# A Minibinder Against the Ferric Uptake Regulation Protein

How does a small protein grip a surface where tyrosines and prolines lie among arginines? The rings call for nonpolar cover, while any hydroxyl or charge shielded from water needs a polar partner. That was the problem posed by this site on the ferric uptake regulation protein from Rhodoblastus.

The target sequence was: MSSPQLNAVQSQILDLLTAAQKPLSAYDVIDALSGEKRMAPPTVYRALQKLMDTGLAHRVESQNAYVACRSQGHALCAGFLICRSCGATREFSGAALESLLGQTARKNLFAAEAVSIEVRGLCAGCQKITPPDATLA

The starting design, an 82-residue minibinder, was: SLEETERLALRAFEDSGGDPRKVAEFLVELVEEEDPEGNPELLEEAFDVVRRIFYERGSEEGQREFERVREELFEEFLRRHQ

Modelled complex:
């Protein structure tokens, strides 16, 4: 057990993301933490970066929003299944896919700097209302 | 640093949906955090970074609004840090 030590702001943000029912944008976090005195946006962005560097939070790139890590072991690379209708988001480990994409980049003499793994589709509930556009099969 | 400023500014741009006021206000707060004496040259450098982001990724209306907000905030900054 090697929990990173978090300052008060980092802990508050992690608690907020953990309690949230959906990914929160940085501005959602700023608004939620701003009581009588406005929270400085750079403070929030630096805290979010620290949480991501330690694997405690992830950014959902297609939504420009953040979630608390829900994986056992706090994986540093996460993938997301994202429902385009209701926004439901399910996390999965992206490490194996990141490794494969890194190999592909190296074989093509490409210097990969980042990998983002997001799968767009419909959750089971939304499939009953709206059929998928197309499947990858 | 200017590299950190660019990274944070791009993140603010993405997270705000390209909102010129939110991004410009973010930059003023970032500069004031790094230099409490309020060196206007640092703010101009930060605005130049974000101007490039708006020209590359923003709409024409967003670009115009950013310039308007930038001028407004720069004048306020000068008043605060005479």
């Amino acid at each position: 057990m090697s929990s990173p030590q978090l300052n008060a702001v980092q802990s508050q943000i992690l608690d907020l993301l953990t309690a949230a029912q959906k990914p929160l944008s940085a501005y959602d976090v700023i608004d939620a933490l701003s009581g009588e005195k406005r929270m400085a946006p750079p403070t929030v962005y630096r805290a979010l970066q620290k949480l991501m560097d330690t694997g405690l939070a992830h950014r959902v790139e297609s939504q420009n929003a953040y979630v608390a890590c829900r994986s056992q072991g706090h994986a540093l690379c996460a993938g997301f299944l994202i429902c385009r209708s209701c926004g439901a988001t399910r996390e999965f480990s992206g490490a194996a896919l990141e490794s494969l994409l890194g190999q592909t980049a190296r074989k093509n003499l490409f210097a990969a700097e980042a990998v983002s793994i997001e799968v767009r589709g419909l959750c089971a509930g939304c499939q009953k209302i709206t059929p998928p556009d197309a499947t990858l099969a | 640093s200017l590299e950190e400023t660019e990274r944070l500014a791009l993140r603010a741009f993405e997270d705000s949906g390209g909102d010129p006021r939110k991004v410009a206000e973010f930059l003023v707060e970032l500069v004031e955090e790094e230099d409490p004496e309020g060196n206007p040259e640092l703010l101009e450098e930060a605005f130049d970074v974000v101007r490039r982001i708006f020209y590359e990724r923003g709409s024409e209306e967003g670009q115009r609004e950013f310039e308007r907000v930038r001028e407004e905030l720069f004048e306020e900054f000068l008043r605060r840090h005479q």

All structures and binding outcomes here were computed, and none was measured. Each candidate was made from the incumbent, the best design up to that point.

## The arginine-lined edges

The first candidate combined E4D+L30I. In the binder's first helix, E4 had formed a salt bridge with target R46, and in its second helix, L30 had rested against target P42. In terms of predicted binding, the variant was impaired, and the starting design stayed.

I30 still met P42, but D4 had no steady partner, and binder S16 and K22 lost touch with target Y27. The shorter acid or the differently branched isoleucine may have shifted the fit.

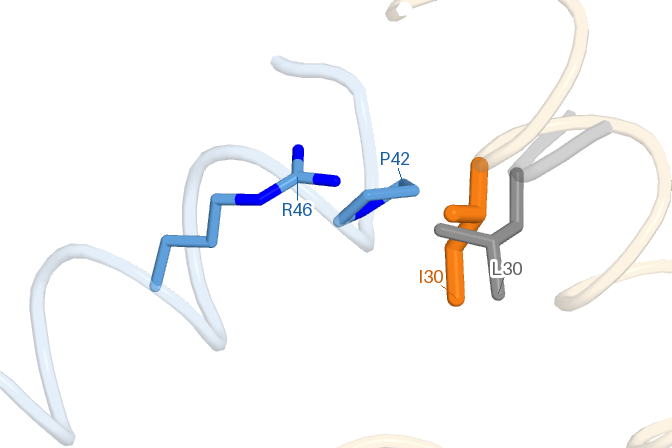
L30I near target P42 and R46, with the old side chain in gray, the new one in orange and the target's residues in blue. The close-ups each come from a single predicted structure, whose polar contacts are dashed; the text follows the consensus of the predictions, so the two can differ.

R7L+E14W changed two polar residues in the first helix. R7 had hydrogen-bonded to target Q49. E14 had paired with target R59 and made a backbone hydrogen bond with target N64, while lying near the target's like-charged E61. Predicted affinity was lower than the incumbent's, and the pair was dropped.

The variant could not be placed reliably on the target. Losing polar partners for Q49 and R59 was a plausible cause, though neither substitution was tested alone.

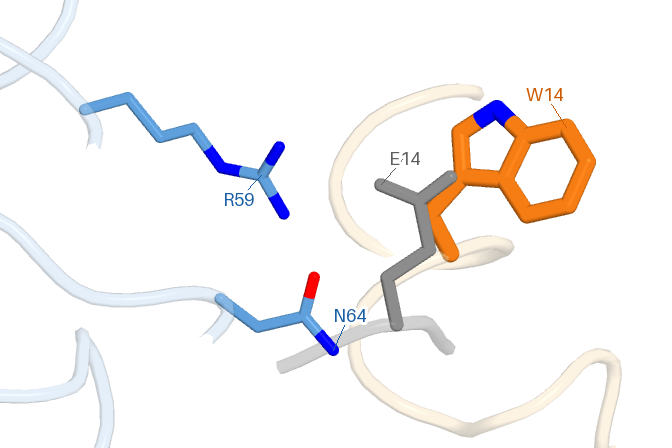
E14W beside target R59 and N64.

In L8Y+S16T, also in the first helix, L8 had only grazed target Y45 and R46, while S16 had lain against target Y27. The modeled complex suggested looser binding, so the incumbent remained.

Y8 pressed against Y45 and R46, and T16 still reached Y27. The contacts did not explain the loss.

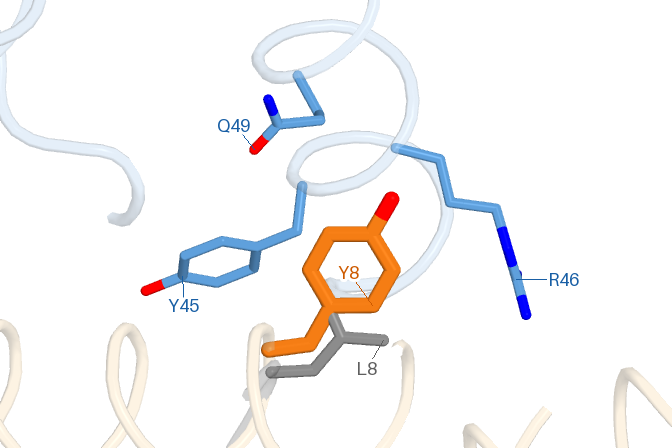
L8Y among target Y45, R46 and Q49.

E33Q removed a charge from the second helix, where E33 had hydrogen-bonded to target T43 and formed a salt bridge with target R46. Following this substitution, predicted binding was essentially unaltered, and the incumbent stayed.

Q33 hydrogen-bonded to both partners. Glutamine has the same reach as glutamate, so polar contact at the right distance apparently sufficed without the charge.

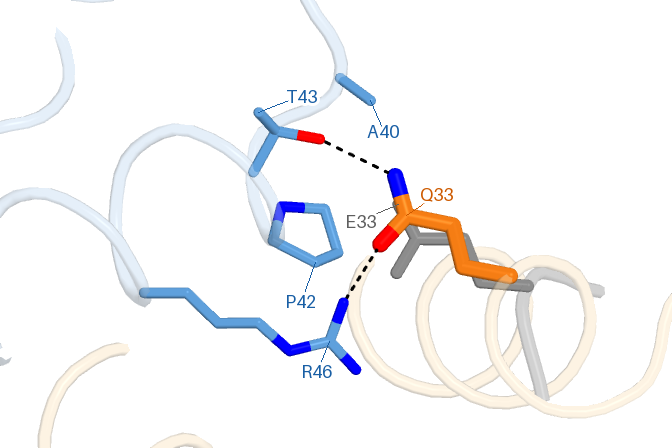
E33Q with target A40, P42, T43 and R46.

## The tyrosine cluster and the proline pair

D15Y put a ring at a well-connected position in the first helix. On the target, D15 had touched Y27 and Y45, hydrogen-bonded to Y45 and Y66, and formed a salt bridge with R59. The substitution was predicted to strongly disfavor complex formation and was discarded.

No dependable binding arrangement emerged. A compact carboxylate can accept several hydrogen bonds while balancing an arginine's charge, and a bulky, neutral tyrosine probably could not take over that job.

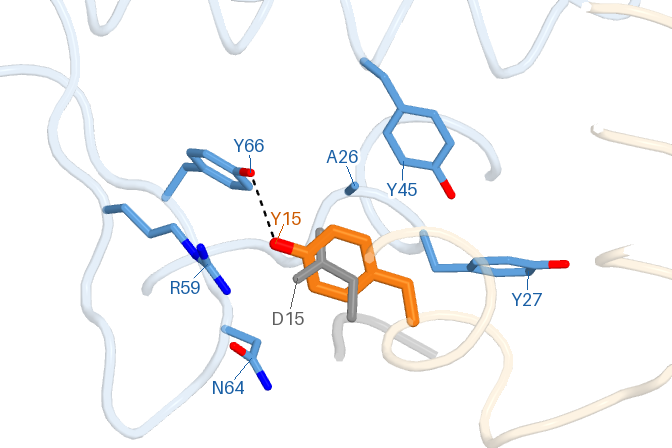
D15Y amid target Y27, Y45, R59 and Y66.

L30F+E33S enlarged one second-helix residue and shortened another. L30 had contacted target P42, and E33 had engaged target T43 and R46. The computed effect on binding was negative, and neither change was kept.

F30 reached both P42 and R46, but S33 merely brushed R46. Serine was probably too short to maintain the polar contacts, although the larger ring could also have contributed.

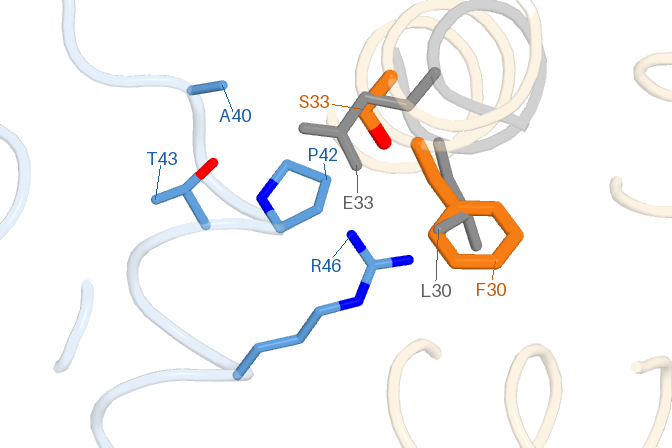
L30F+E33S facing target P42, T43 and R46.

F26H+E29D altered the second helix where it covered the target's P41 and P42. Both original residues had touched those prolines, with F26 also meeting target Y45 and E29 pairing with target R38. Predicted binding was severely impaired, and the incumbent held.

The model gave no trustworthy placement. Histidine is smaller and more polar than phenylalanine, and aspartate is shorter than glutamate, so together they may have covered this nonpolar patch poorly.

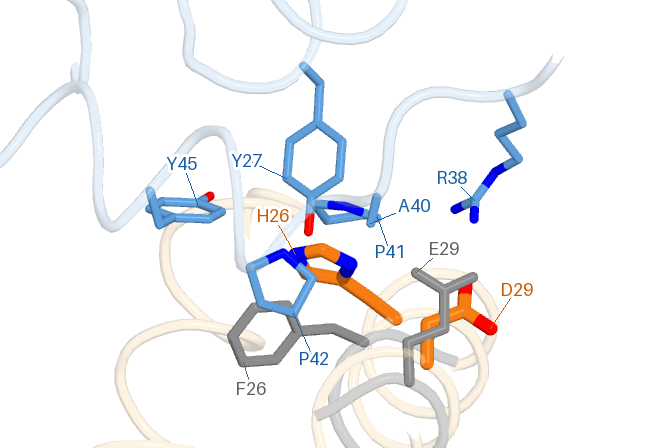
F26H+E29D laid onto the earlier design's pose, near target R38, P41, P42 and Y45.

R11P+D15E returned to the first helix. R11 had leaned on target Y45 and R59, close to the latter's positive charge, while D15 had linked target Y45, Y66 and R59. Modeled affinity was far lower than the incumbent's, and the candidate was set aside.

Its position on the target was uncertain. Proline tends to disrupt helices, and glutamate's extra carbon could have displaced the carboxylate, so either might have been responsible.

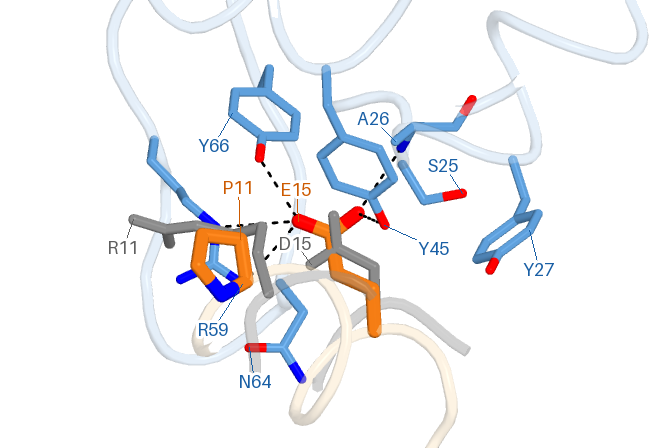
R11P+D15E near target Y27, Y45, R59 and Y66.

D15F+K22Y introduced an aromatic ring into each helix. D15 had held its polar network with target Y45, Y66 and R59, and K22 had touched target Y27. The modeled complex suggested much looser binding, and the incumbent stood.

No clear docking geometry was found. Phenylalanine could supply neither the aspartate's hydrogen bonds nor its charge, which fitted the result for D15Y. The part played by K22Y remained unknown.

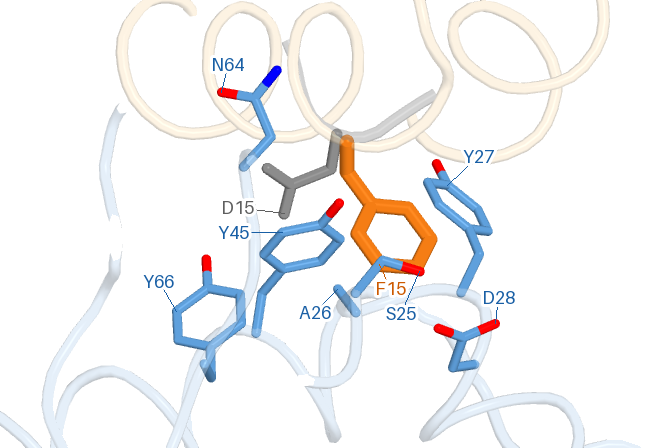
D15F laid onto the earlier design's pose, beside target Y27, Y45, N64 and Y66.

A12H+E33Q also involved both helices. The small A12 had sat against target Y45, and E33 had bonded with target T43 and R46. Following these substitutions, predicted binding was enhanced, and this candidate became the incumbent, carrying both forward.

H12 contacted Y45 and target Y27, hydrogen-bonding to the latter, while Q33 hydrogen-bonded to T43 and R46. Elsewhere, binder R7 gained a salt bridge with target D53 and binder L8 met target Q49, although binder S16 and K22 left Y27. Because E33Q alone had made little difference, A12H was the likelier source of the gain, perhaps because its ring offered the tyrosines both a flat surface and a polar partner.

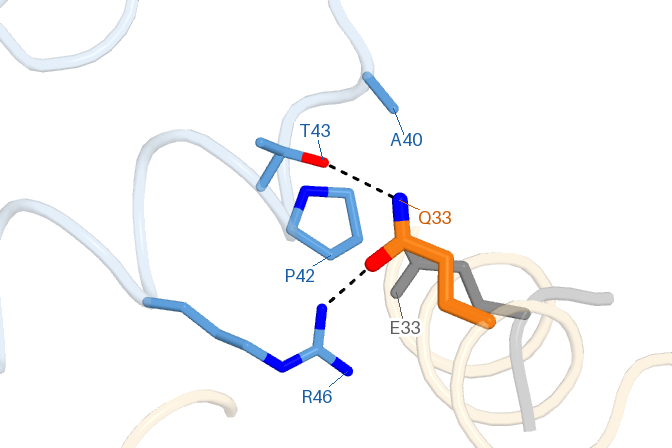
The E33Q substitution of A12H+E33Q, with target A40, P42, T43 and R46.

E14Y+F26L added a ring to the first helix and removed one from the second. E14 had paired with target R59, and F26 had covered target P41, P42 and Y45. The combination was predicted to heavily disfavor complex formation and was not retained.

The complex could not be modeled with confidence. Each position had now figured in two unfavorable pairs, suggesting that the acid, the aromatic ring or both mattered, without isolating either.

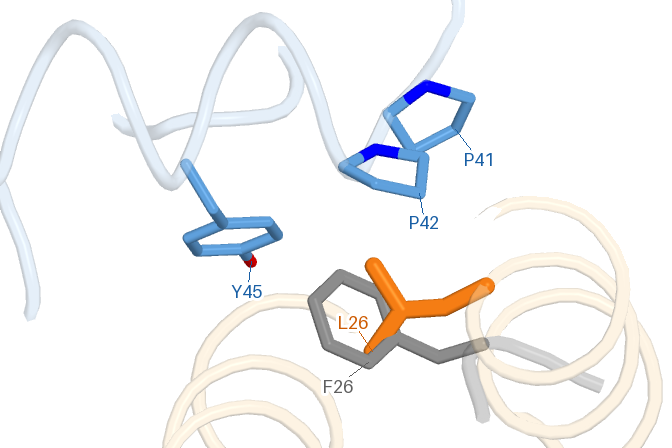
F26L against target P41, P42 and Y45.

D15M placed a flexible, nonpolar chain where the aspartate had hydrogen-bonded to target Y45 and Y66 and paired with target R59. The computed effect on binding was strongly negative, so D15 stayed.

Again, no reliable arrangement appeared. Since methionine fared badly just as the rings had, loss of the short carboxylate seemed a better explanation than aromatic bulk alone.

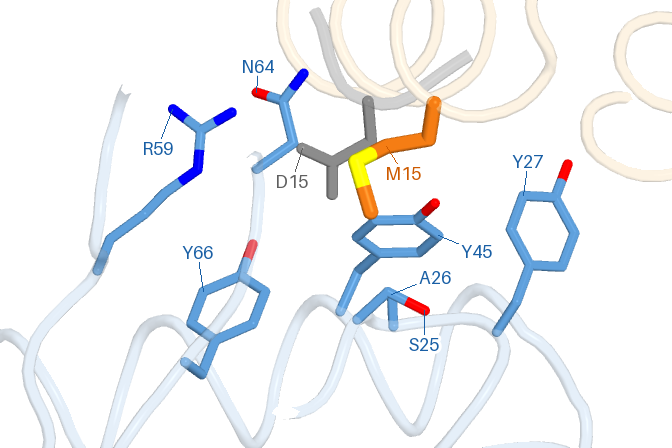
D15M among target Y27, Y45, R59 and Y66.

## Along the first helix

E4D+R7K preserved both charges while shortening their reach. E4 had formed a salt bridge with target R46, and R7 had lain along target Q49 and paired with target D53. Predicted binding was about unchanged, and the incumbent was kept.

D4 made no lasting contact, and K7 retained only Q49. Both salt bridges had gone at little apparent cost, perhaps because water competes well for charges at an interface's edge. In hindsight, this cast suspicion on L30I in the first candidate, though the backgrounds differed.

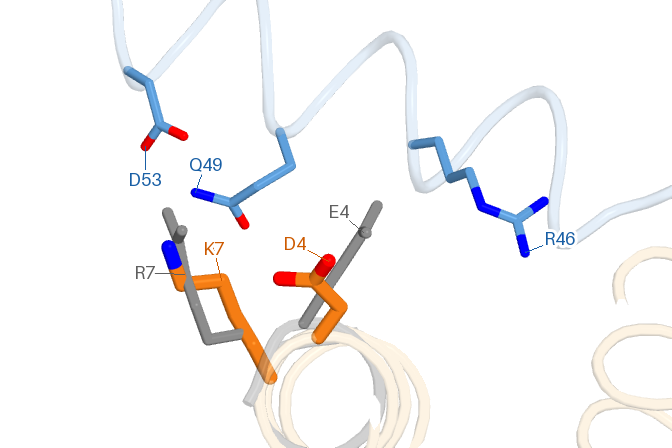
E4D+R7K alongside target R46, Q49 and D53.

R11L replaced an arginine that, in the incumbent, had touched target Y45 and R59 and formed a salt bridge with target E61, while sitting near R59's like charge. Predicted affinity was higher than the incumbent's, and this candidate took its place.

L11 nestled against target Y45 and M52, and binder D15 added close contact with target Y66. Relief of charge repulsion and a better hydrophobic fit probably outweighed the lost salt bridge. Proline had also removed this charge, but it suits a helix far less well than leucine and had come with D15E.

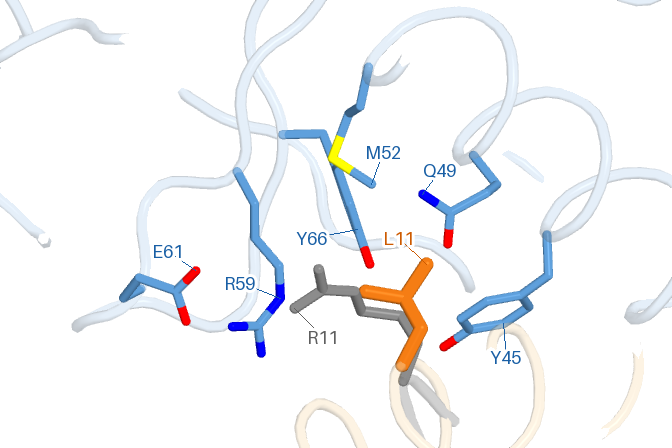
R11L with target Y45, M52, R59, E61 and Y66.

## Along the second helix

Q33F exchanged an amide for an aromatic ring where Q33 had hydrogen-bonded to target T43 and R46. The modeled complex suggested far looser binding, and glutamine was retained.

F33 scarcely reached either partner. Taken with glutamate, glutamine and serine, it implied that this position needed both length and the ability to form hydrogen bonds.

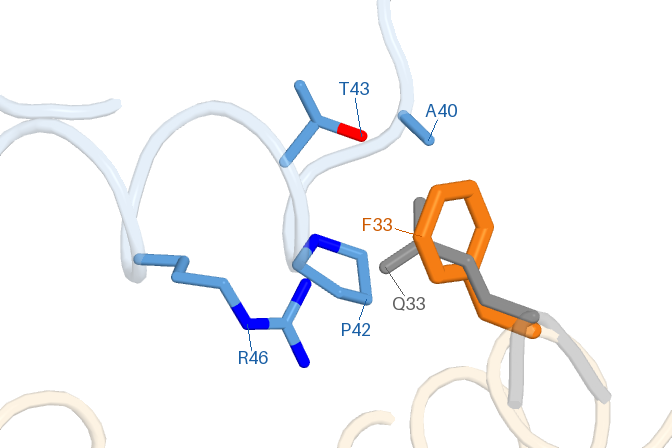
Q33F near target A40, P42, T43 and R46.

E29Q neutralized a residue that had paired with target R38 and rested on target P41 and P42. Following the substitution, computed binding was practically unaltered, and the incumbent stayed.

Q29 lost the salt bridge but kept both proline contacts. Covering those rings seemed to matter more than carrying a charge.

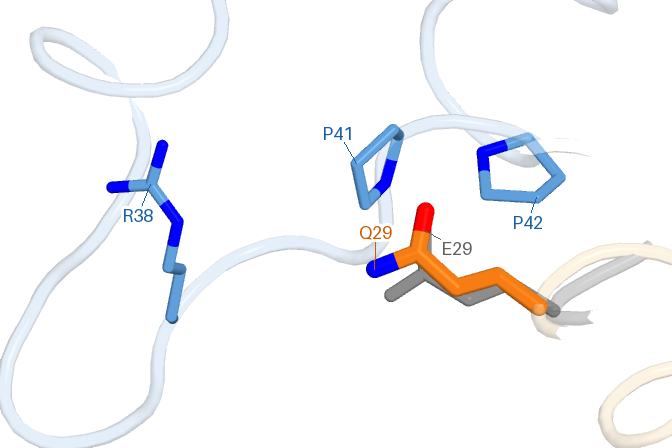
E29Q beside target R38, P41 and P42.

## The whole interface

The best design carried R11L+A12H+E33Q. It was predicted to bind far better than the starting design, and its interface was modeled with confidence.

Its sequence was: SLEETERLALLHFEDSGGDPRKVAEFLVELVEQEDPEGNPELLEEAFDVVRRIFYERGSEEGQREFERVREELFEEFLRRHQ

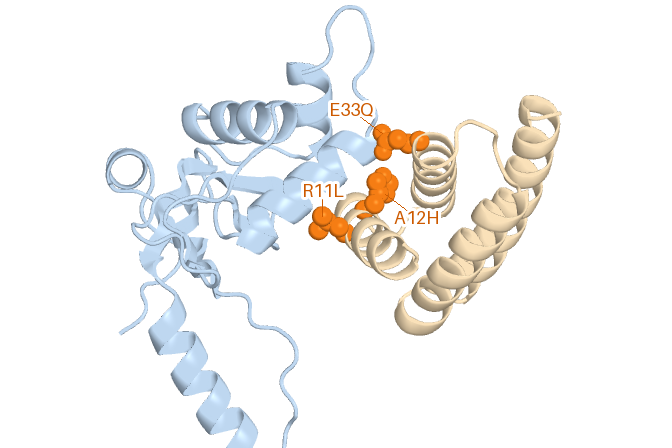
The whole final complex, with the target in pale blue, the binder in pale orange and the side chains of R11L+A12H+E33Q as orange spheres.

What, then, did this target want from a binder? Most clearly, the predictions favored aspartate at binder position 15, joining target Y45, Y66 and R59. Nearby, they favored a helix-compatible hydrophobic residue at 11, against target Y45 and M52, and probably histidine at 12, against target Y27 and Y45. Position 33 needed a long polar side chain to reach target T43 and R46, while either glutamate or glutamine served at 29. On the weaker evidence of paired substitutions, the predictions also favored keeping binder F26 and L30 over the target's prolines, and binder E14 beside target R59.

The changes to avoid were replacing binder D15, putting a short or nonpolar residue at 33, and probably placing proline or a positive charge at 11. The salt bridges from binder positions 4, 7, 29 and 33 appeared dispensable in the settings tested. Despite the site's arginines, the predictions favored one precisely placed acid, surrounded by well-fitted packing and hydrogen bonds, over sheer numbers of charge pairs.